The target is an Inovirus-type Gp2 protein from Gammaproteobacteria.

Target sequence: MRYLTNSPYLNIDGQIWEVNTGSNQQYKICPKHMKAVINQLNAMCSYHKRVMVLFFNLSMPTYTENNSEISAFIGAVRSMLAREYSMKRFGYGWVREMEKAKQQHYHVALFLDGKQILYPDRILGLLESLWLAAGGSCLQRVEHCYYRIVDNDFQAQQQAIYRLSYQAKERGKGYRAKQAKDYSTSRLKSRHSSSP

Starting nanobody: QVQLQESGGGLVQPGGSLRLSCAASGYTAGVGPMNWVRQAPGEGREWVSGIFWKTGGSYYADSVKGRFTIARDNVKNTLYLLMDSLKSDDTAVYYCARDDFDRDTDDYFEYWGQGTQVTVSS

Nothing here is measured in a lab: structures and outcomes alike are computed predictions.

## Mutant 1

The predicted grip of p.Thr55Ile/p.Arg103His on the target loosens sharply. Binder Thr55 hydrogen-bonds to the target's Ala133 backbone, whereas isoleucine, lacking a hydroxyl, only rests against neighbouring Ala134 and Gly135. Binder residue 103 trades target Ser68, Ser71 and Lys181 for Tyr92, and the pose shifts. The starting nanobody remains the working design.

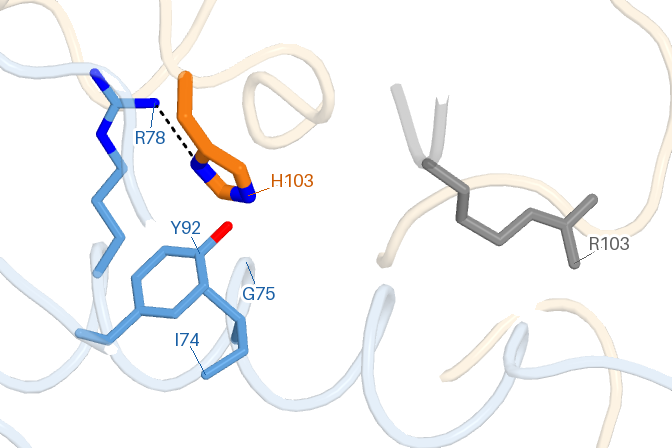
Binder p.Arg103His (old side chain gray, overlaid on the new pose; new side chain orange) is shown with target Ile74, Gly75, Arg78 and Tyr92 (blue). Throughout, dashed lines are the polar contacts of just the one model drawn; the description keeps to bonds found in a majority of the models.

## Mutant 2

Swap in p.Gly57Arg/p.Asp99Val and the nanobody ends up a much weaker predicted binder, with no reliable pose. Binder Gly57 grazes target Ala133, where arginine may not fit. Valine cannot reproduce binder Asp99's salt bridge to target Arg78 or hydrogen bond to Ser79, but either replacement could be responsible.

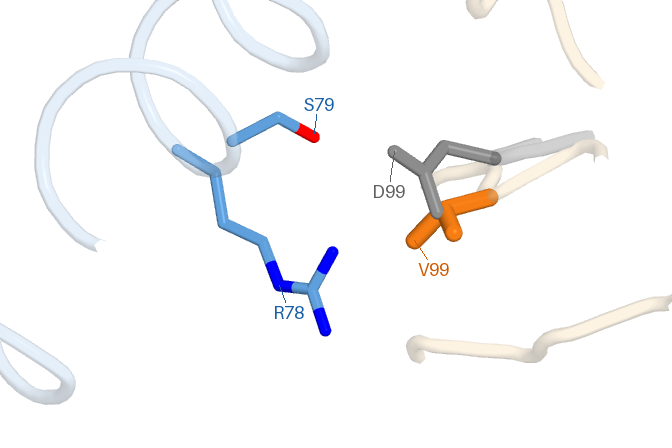
Binder p.Asp99Val is overlaid on the earlier pose beside target Arg78 and Ser79.

## Mutant 3

The p.Phe52Ile/p.Phe101Tyr form is predicted to perform far worse than the working design and cannot be placed with confidence. Binder Phe52 covers a hydrophobic patch of target Ala72, Phe73, Ala76, Ala133 and Ala134, which isoleucine probably fills less well. The effect of adding a hydroxyl to binder Phe101, beside target Ser71, cannot be separated out.

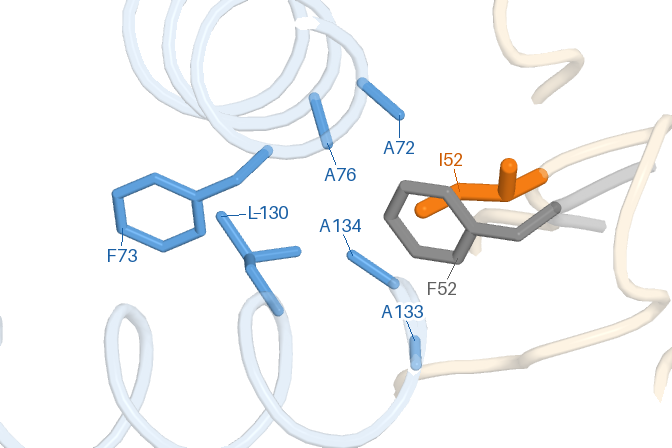
Binder p.Phe52Ile is shown with target Ala72, Phe73, Ala76, Leu130, Ala133 and Ala134.

## Mutant 4

The binder is altered by p.Pro33Phe/p.Asp99Val/p.Arg103Glu/p.Thr105Ser, and its modelled grip is greatly loosened. All four original residues touch the target: Pro33 at target Ala76, Asp99 at target Arg78 and Ser79, and Arg103 and Thr105 through backbone hydrogen bonds to target Lys181 and Arg187. No dependable pose emerges, so the cause stays open.

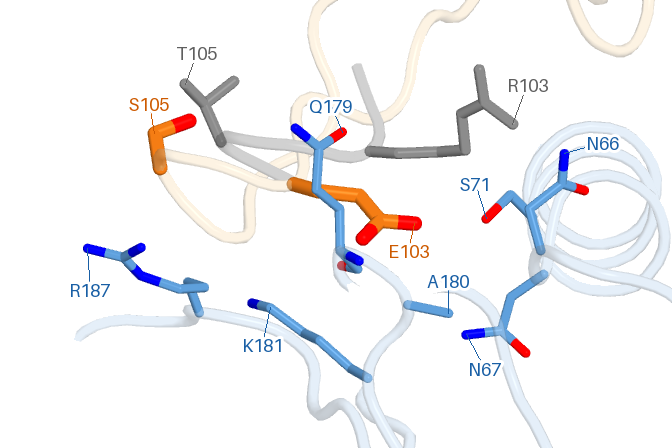
Binder p.Arg103Glu/p.Thr105Ser is shown with target residues including Ser71, Lys181 and Arg187.

## Mutant 5

Against the working design, p.Phe101Thr/p.Asp106Glu wins on predicted affinity. Binder Thr101 keeps the contact with target Ser71, while the longer acid at 106 pairs with target Arg89 instead of Lys181 and Arg187. The pose shifts, and target Arg78 loses its salt bridge to binder Asp99 but gains a hydrogen bond to the binder's Asp100 backbone. The benefit may come from this resettling as a whole. Both replacements are carried forward.

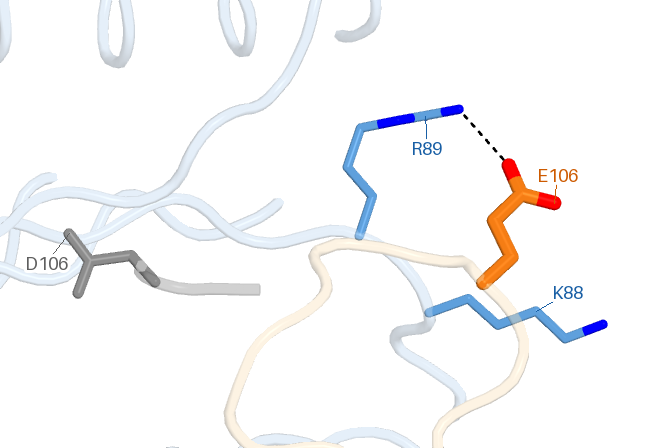
Binder p.Asp106Glu is shown with target Lys88 and Arg89, the old binder overlaid on the new pose.

## Mutant 6

For p.Pro33Met/p.Asp100Gln, computed binding is far weaker than that of the working design. Binder Pro33 sits against target Ala72 and Ala76, and binder Asp100 holds target Arg78 through its backbone. Losing a charge near that arginine may matter, but there is no trustworthy pose to check.

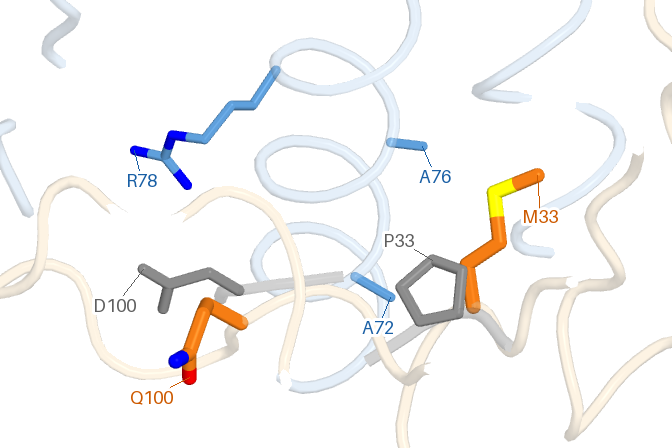
Binder p.Pro33Met/p.Asp100Gln is shown with target Ala72, Ala76 and Arg78.

## Mutant 7

The predicted grip of p.Thr55Ser/p.Asp99Val/p.Thr101Phe tightens. Binder Ser55 retains a hydroxyl and the hydrogen bond to target Ala133. Binder Val99 stays against target Gly75 but gives up the bond to Ser79, and the restored Phe101 only brushes the target. As the pose shifts, binder Glu106 gains a salt bridge to target Lys181 and packing against Arg187, a plausible source of the gain. All three replacements join the working design.

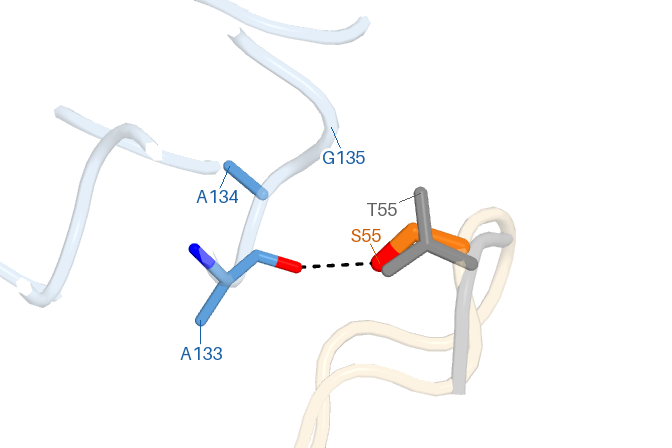
Binder p.Thr55Ser is shown with target Ala133, Ala134 and Gly135.

## Mutant 8

Introduce p.Gly32Asn/p.Val99Tyr/p.Tyr108Phe/p.Glu110Arg and the nanobody is expected to bind much more weakly. Binder Tyr108 hydrogen-bonds to the target's Ser71 backbone; phenylalanine cannot, and moves onto target Arg78. Reversing the charge at binder position 110 removes a salt bridge to that same arginine. In the shifted pose, target Lys181 and Arg187 lose binder Glu106 and face binder Arg103, which probably repels them.

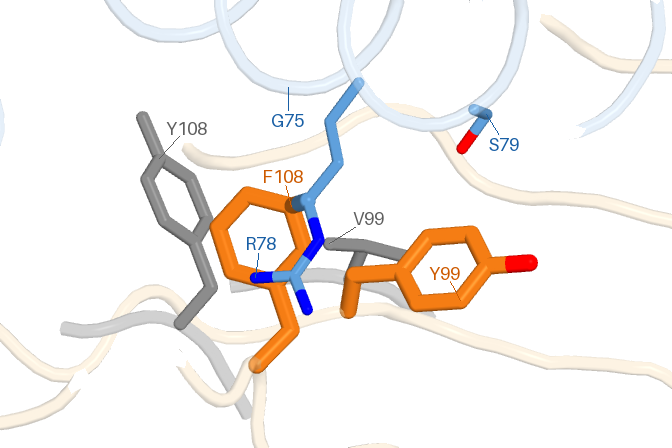
Binder p.Val99Tyr/p.Tyr108Phe is shown with target Gly75, Arg78 and Ser79, the old binder overlaid on the new pose.

## Mutant 9

The p.Ala29Ser/p.Gly32Ala/p.Pro33Leu/p.Arg103Glu form is predicted to perform better than the working design. The new methyl of binder Ala32 meets target Ala72, while binder Leu33 covers target Gly75 and Ala76, a sensible match for a helix face of small residues. Binder Glu103 only skims target Lys181, though its charge should suit that neighbour better than arginine's. Binder residue 29 makes no lasting contact either way. All four are kept, with no way to divide the credit.

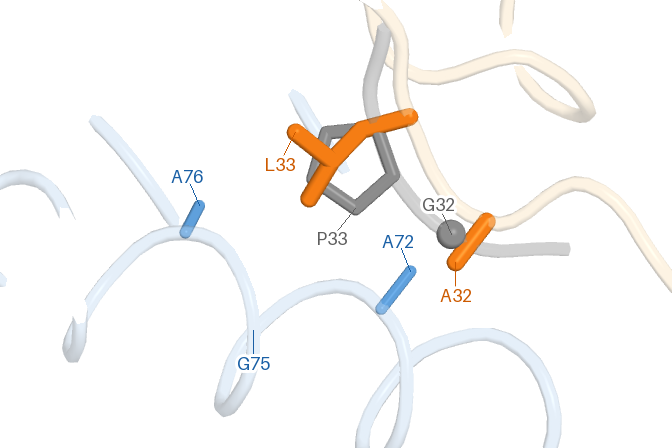
Binder p.Gly32Ala/p.Pro33Leu is shown with target Ala72, Gly75 and Ala76.

## Mutant 10

The binder takes on p.Phe52Lys/p.Ser55Gln/p.Glu106Arg/p.Tyr108Ser, and its modelled grip loosens drastically, leaving no credible pose. In the previous arrangement, binder Lys52 would put a charge in the hydrophobic patch and binder Arg106 would confront target Lys181. The side chains that bond to the target's Ala133 and Ser71 backbones are replaced too. Any of these could hurt.

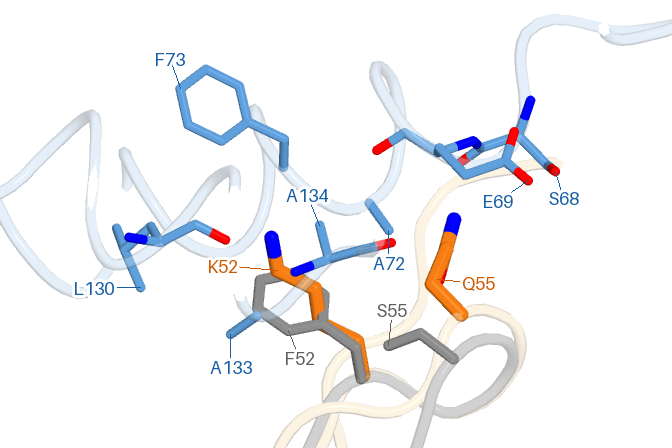
Binder p.Phe52Lys/p.Ser55Gln is overlaid on the earlier pose with target residues including Phe73, Leu130, Ala133 and Ala134.

## Mutant 11

Against the working design, p.Leu33Pro/p.Val99Gly/p.Glu103Arg/p.Glu106Asp loses heavily on predicted affinity. Binder Pro33 touches target Ala72 rather than Gly75 and Ala76, and the shorter acid at 106 lets go of target Lys181 and Ser184. The pose moves, and binder Tyr108 loses its bond to target Ser71. A new backbone hydrogen bond from binder Arg103 to target Arg78 apparently cannot compensate.

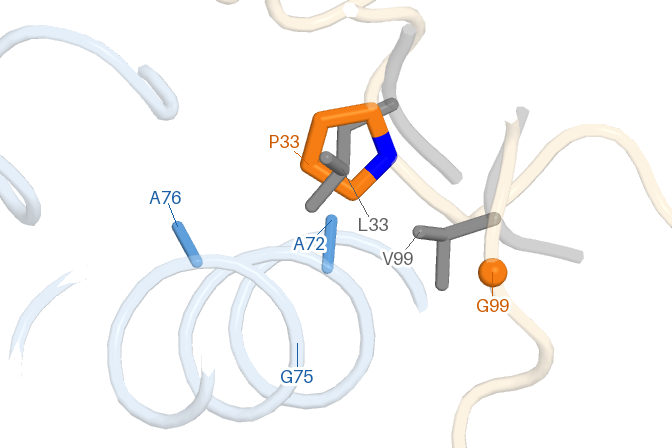
Binder p.Leu33Pro/p.Val99Gly is shown with target Ala72, Gly75 and Ala76.

## Mutant 12

For p.Lys54Ser/p.Ser55Tyr/p.Gly57Trp, computed binding falls far below that of the working design, and the pose is unresolved. Serine cannot replace binder Lys54's salt bridge to target Glu69. Two large rings also arrive where small binder residues approach target Ala133, so crowding seems likely.

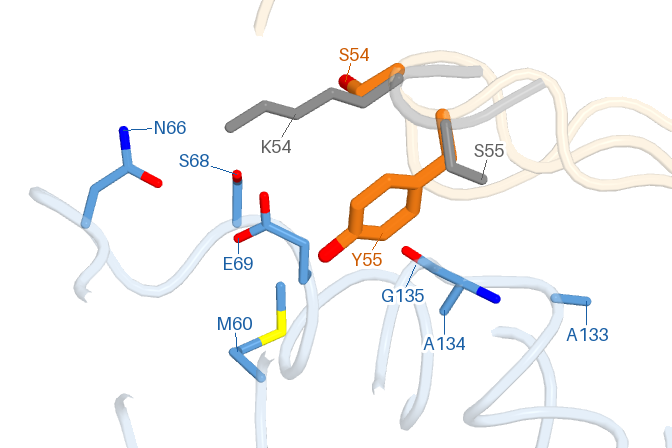
Binder p.Lys54Ser/p.Ser55Tyr is overlaid on the earlier pose with target residues including Ser68, Glu69, Ala133 and Ala134.

## Mutant 13

The predicted grip of p.Leu33Pro/p.Ser55Ala/p.Glu103Arg/p.Glu106Asp loosens greatly. Binder Ala55 still touches target Ala134 but has no hydroxyl for the Ala133 backbone. Binder Asp106 leans on target Arg187 without glutamate's bonds to Lys181 and Ser184, and binder Pro33 hardly reaches the helix. Binder Tyr108 also loses its hydrogen bond, so several losses probably add up.

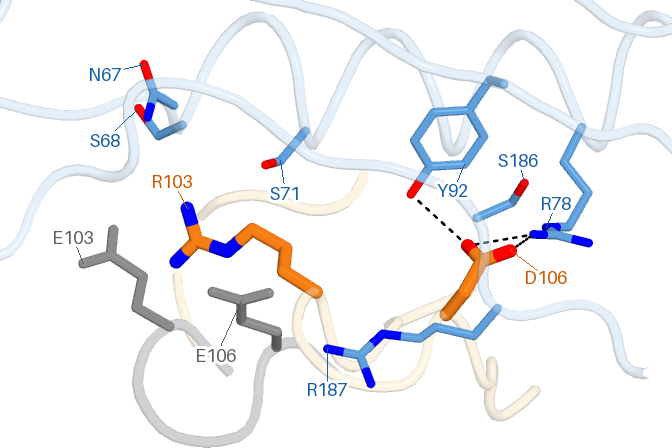
Binder p.Glu103Arg/p.Glu106Asp is shown with target residues including Ser68, Ser71 and Arg187, the old binder overlaid on the new pose.

## Mutant 14

Swap in p.Ala32Leu/p.Leu33His/p.Gly57Met/p.Tyr108Leu and the result is a far weaker predicted binder with no convincing placement. Binder residues 32, 33 and 57 lie by target Ala72, Ala76 and Ala133, where added bulk or polarity may fit poorly. Binder Leu108 also lacks the ring and hydroxyl that engage target Ser71, Ile74 and Gly75.

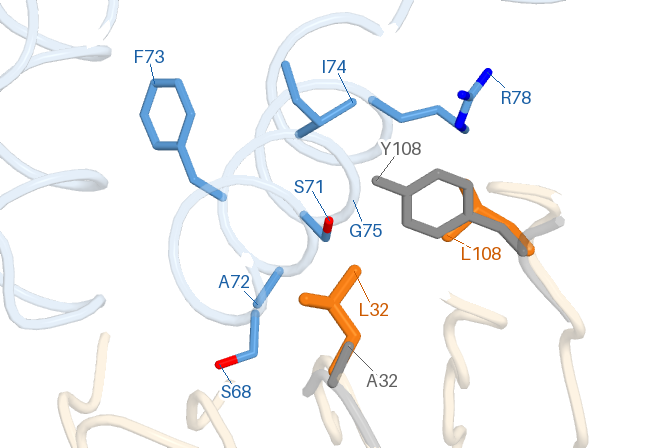
Binder p.Ala32Leu/p.Tyr108Leu is overlaid on the earlier pose with target residues including Ser71, Ala72, Ile74 and Gly75.

## Mutant 15

The p.Phe52Val/p.Gly57Ser/p.Asp107Pro form is predicted to perform much worse than the working design. Valine is probably too small for the patch under binder Phe52, while proline removes binder Asp107's salt bridge to target Arg187 and constrains CDR3. With no reliable pose, neither these nor the loss of glycine can be singled out.

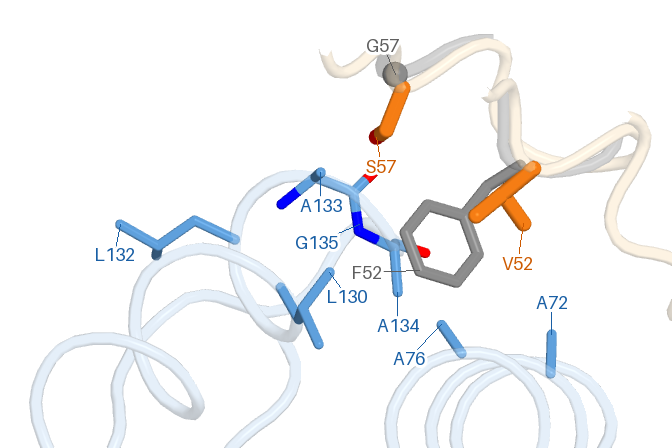
Binder p.Phe52Val/p.Gly57Ser is shown with target residues including Ala72, Ala76, Leu130 and Ala133.

## Mutant 16

The binder is altered by p.Ser55Pro/p.Asp107Glu/p.Tyr108Phe, and its modelled grip is much loosened. Binder Pro55 and Phe108 still lie against the target but lack the hydroxyls that bond to its backbone. Binder Glu107 loses target Arg187 despite keeping the charge, and binder Lys54 loses target Ser68 and Glu69. Packing alone seems insufficient.

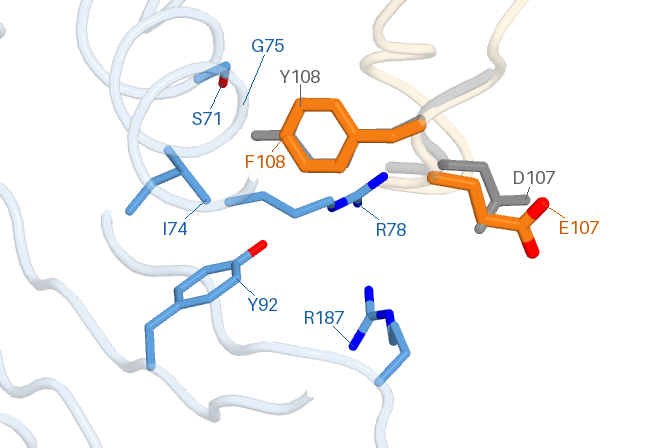
Binder p.Asp107Glu/p.Tyr108Phe is shown with target Ser71, Ile74, Gly75, Arg78, Tyr92 and Arg187.

## What the target wants

The best design overall is mutant 9, which is predicted to bind far better than the start and has a confidently modelled interface. It carries p.Ala29Ser/p.Gly32Ala/p.Pro33Leu/p.Thr55Ser/p.Asp99Val/p.Arg103Glu/p.Asp106Glu.

Final sequence: QVQLQESGGGLVQPGGSLRLSCAASGYTSGVALMNWVRQAPGEGREWVSGIFWKSGGSYYADSVKGRFTIARDNVKNTLYLLMDSLKSDDTAVYYCARVDFDEDTEDYFEYWGQGTQVTVSS

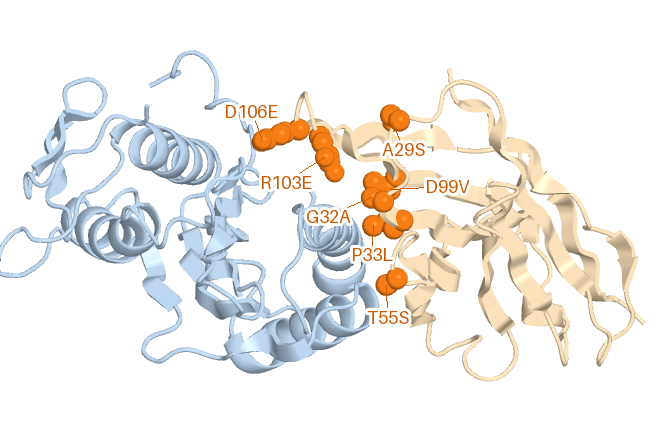
The whole final complex shows the target in pale blue and the binder in pale orange, with side chains that differ from the start as orange spheres.

Every mutant combines replacements, so preferences at single positions are inferences. The predictions favor a nonpolar surface against the target's helices: binder Phe52 on the alanine-rich patch, Ala32 and Leu33 alongside it, and Tyr59 on target Leu130. They also favor two hydroxyls aimed at the target's backbone, a serine or threonine at binder position 55 for target Ala133 and a tyrosine at 108 for target Ser71. Around these sit complementary charges, with binder Lys54, Glu106 and Asp107 meeting target Glu69, Lys181 and Arg187, respectively.

The predictions argue against shrinking or charging binder position 52, enlarging Gly57, removing either hydroxyl, or bringing positive charge toward target Lys181 and Arg187. Binder Val99 and Glu103 each arrive in both winning and losing combinations, so they are best judged together with the replacements that accompany them.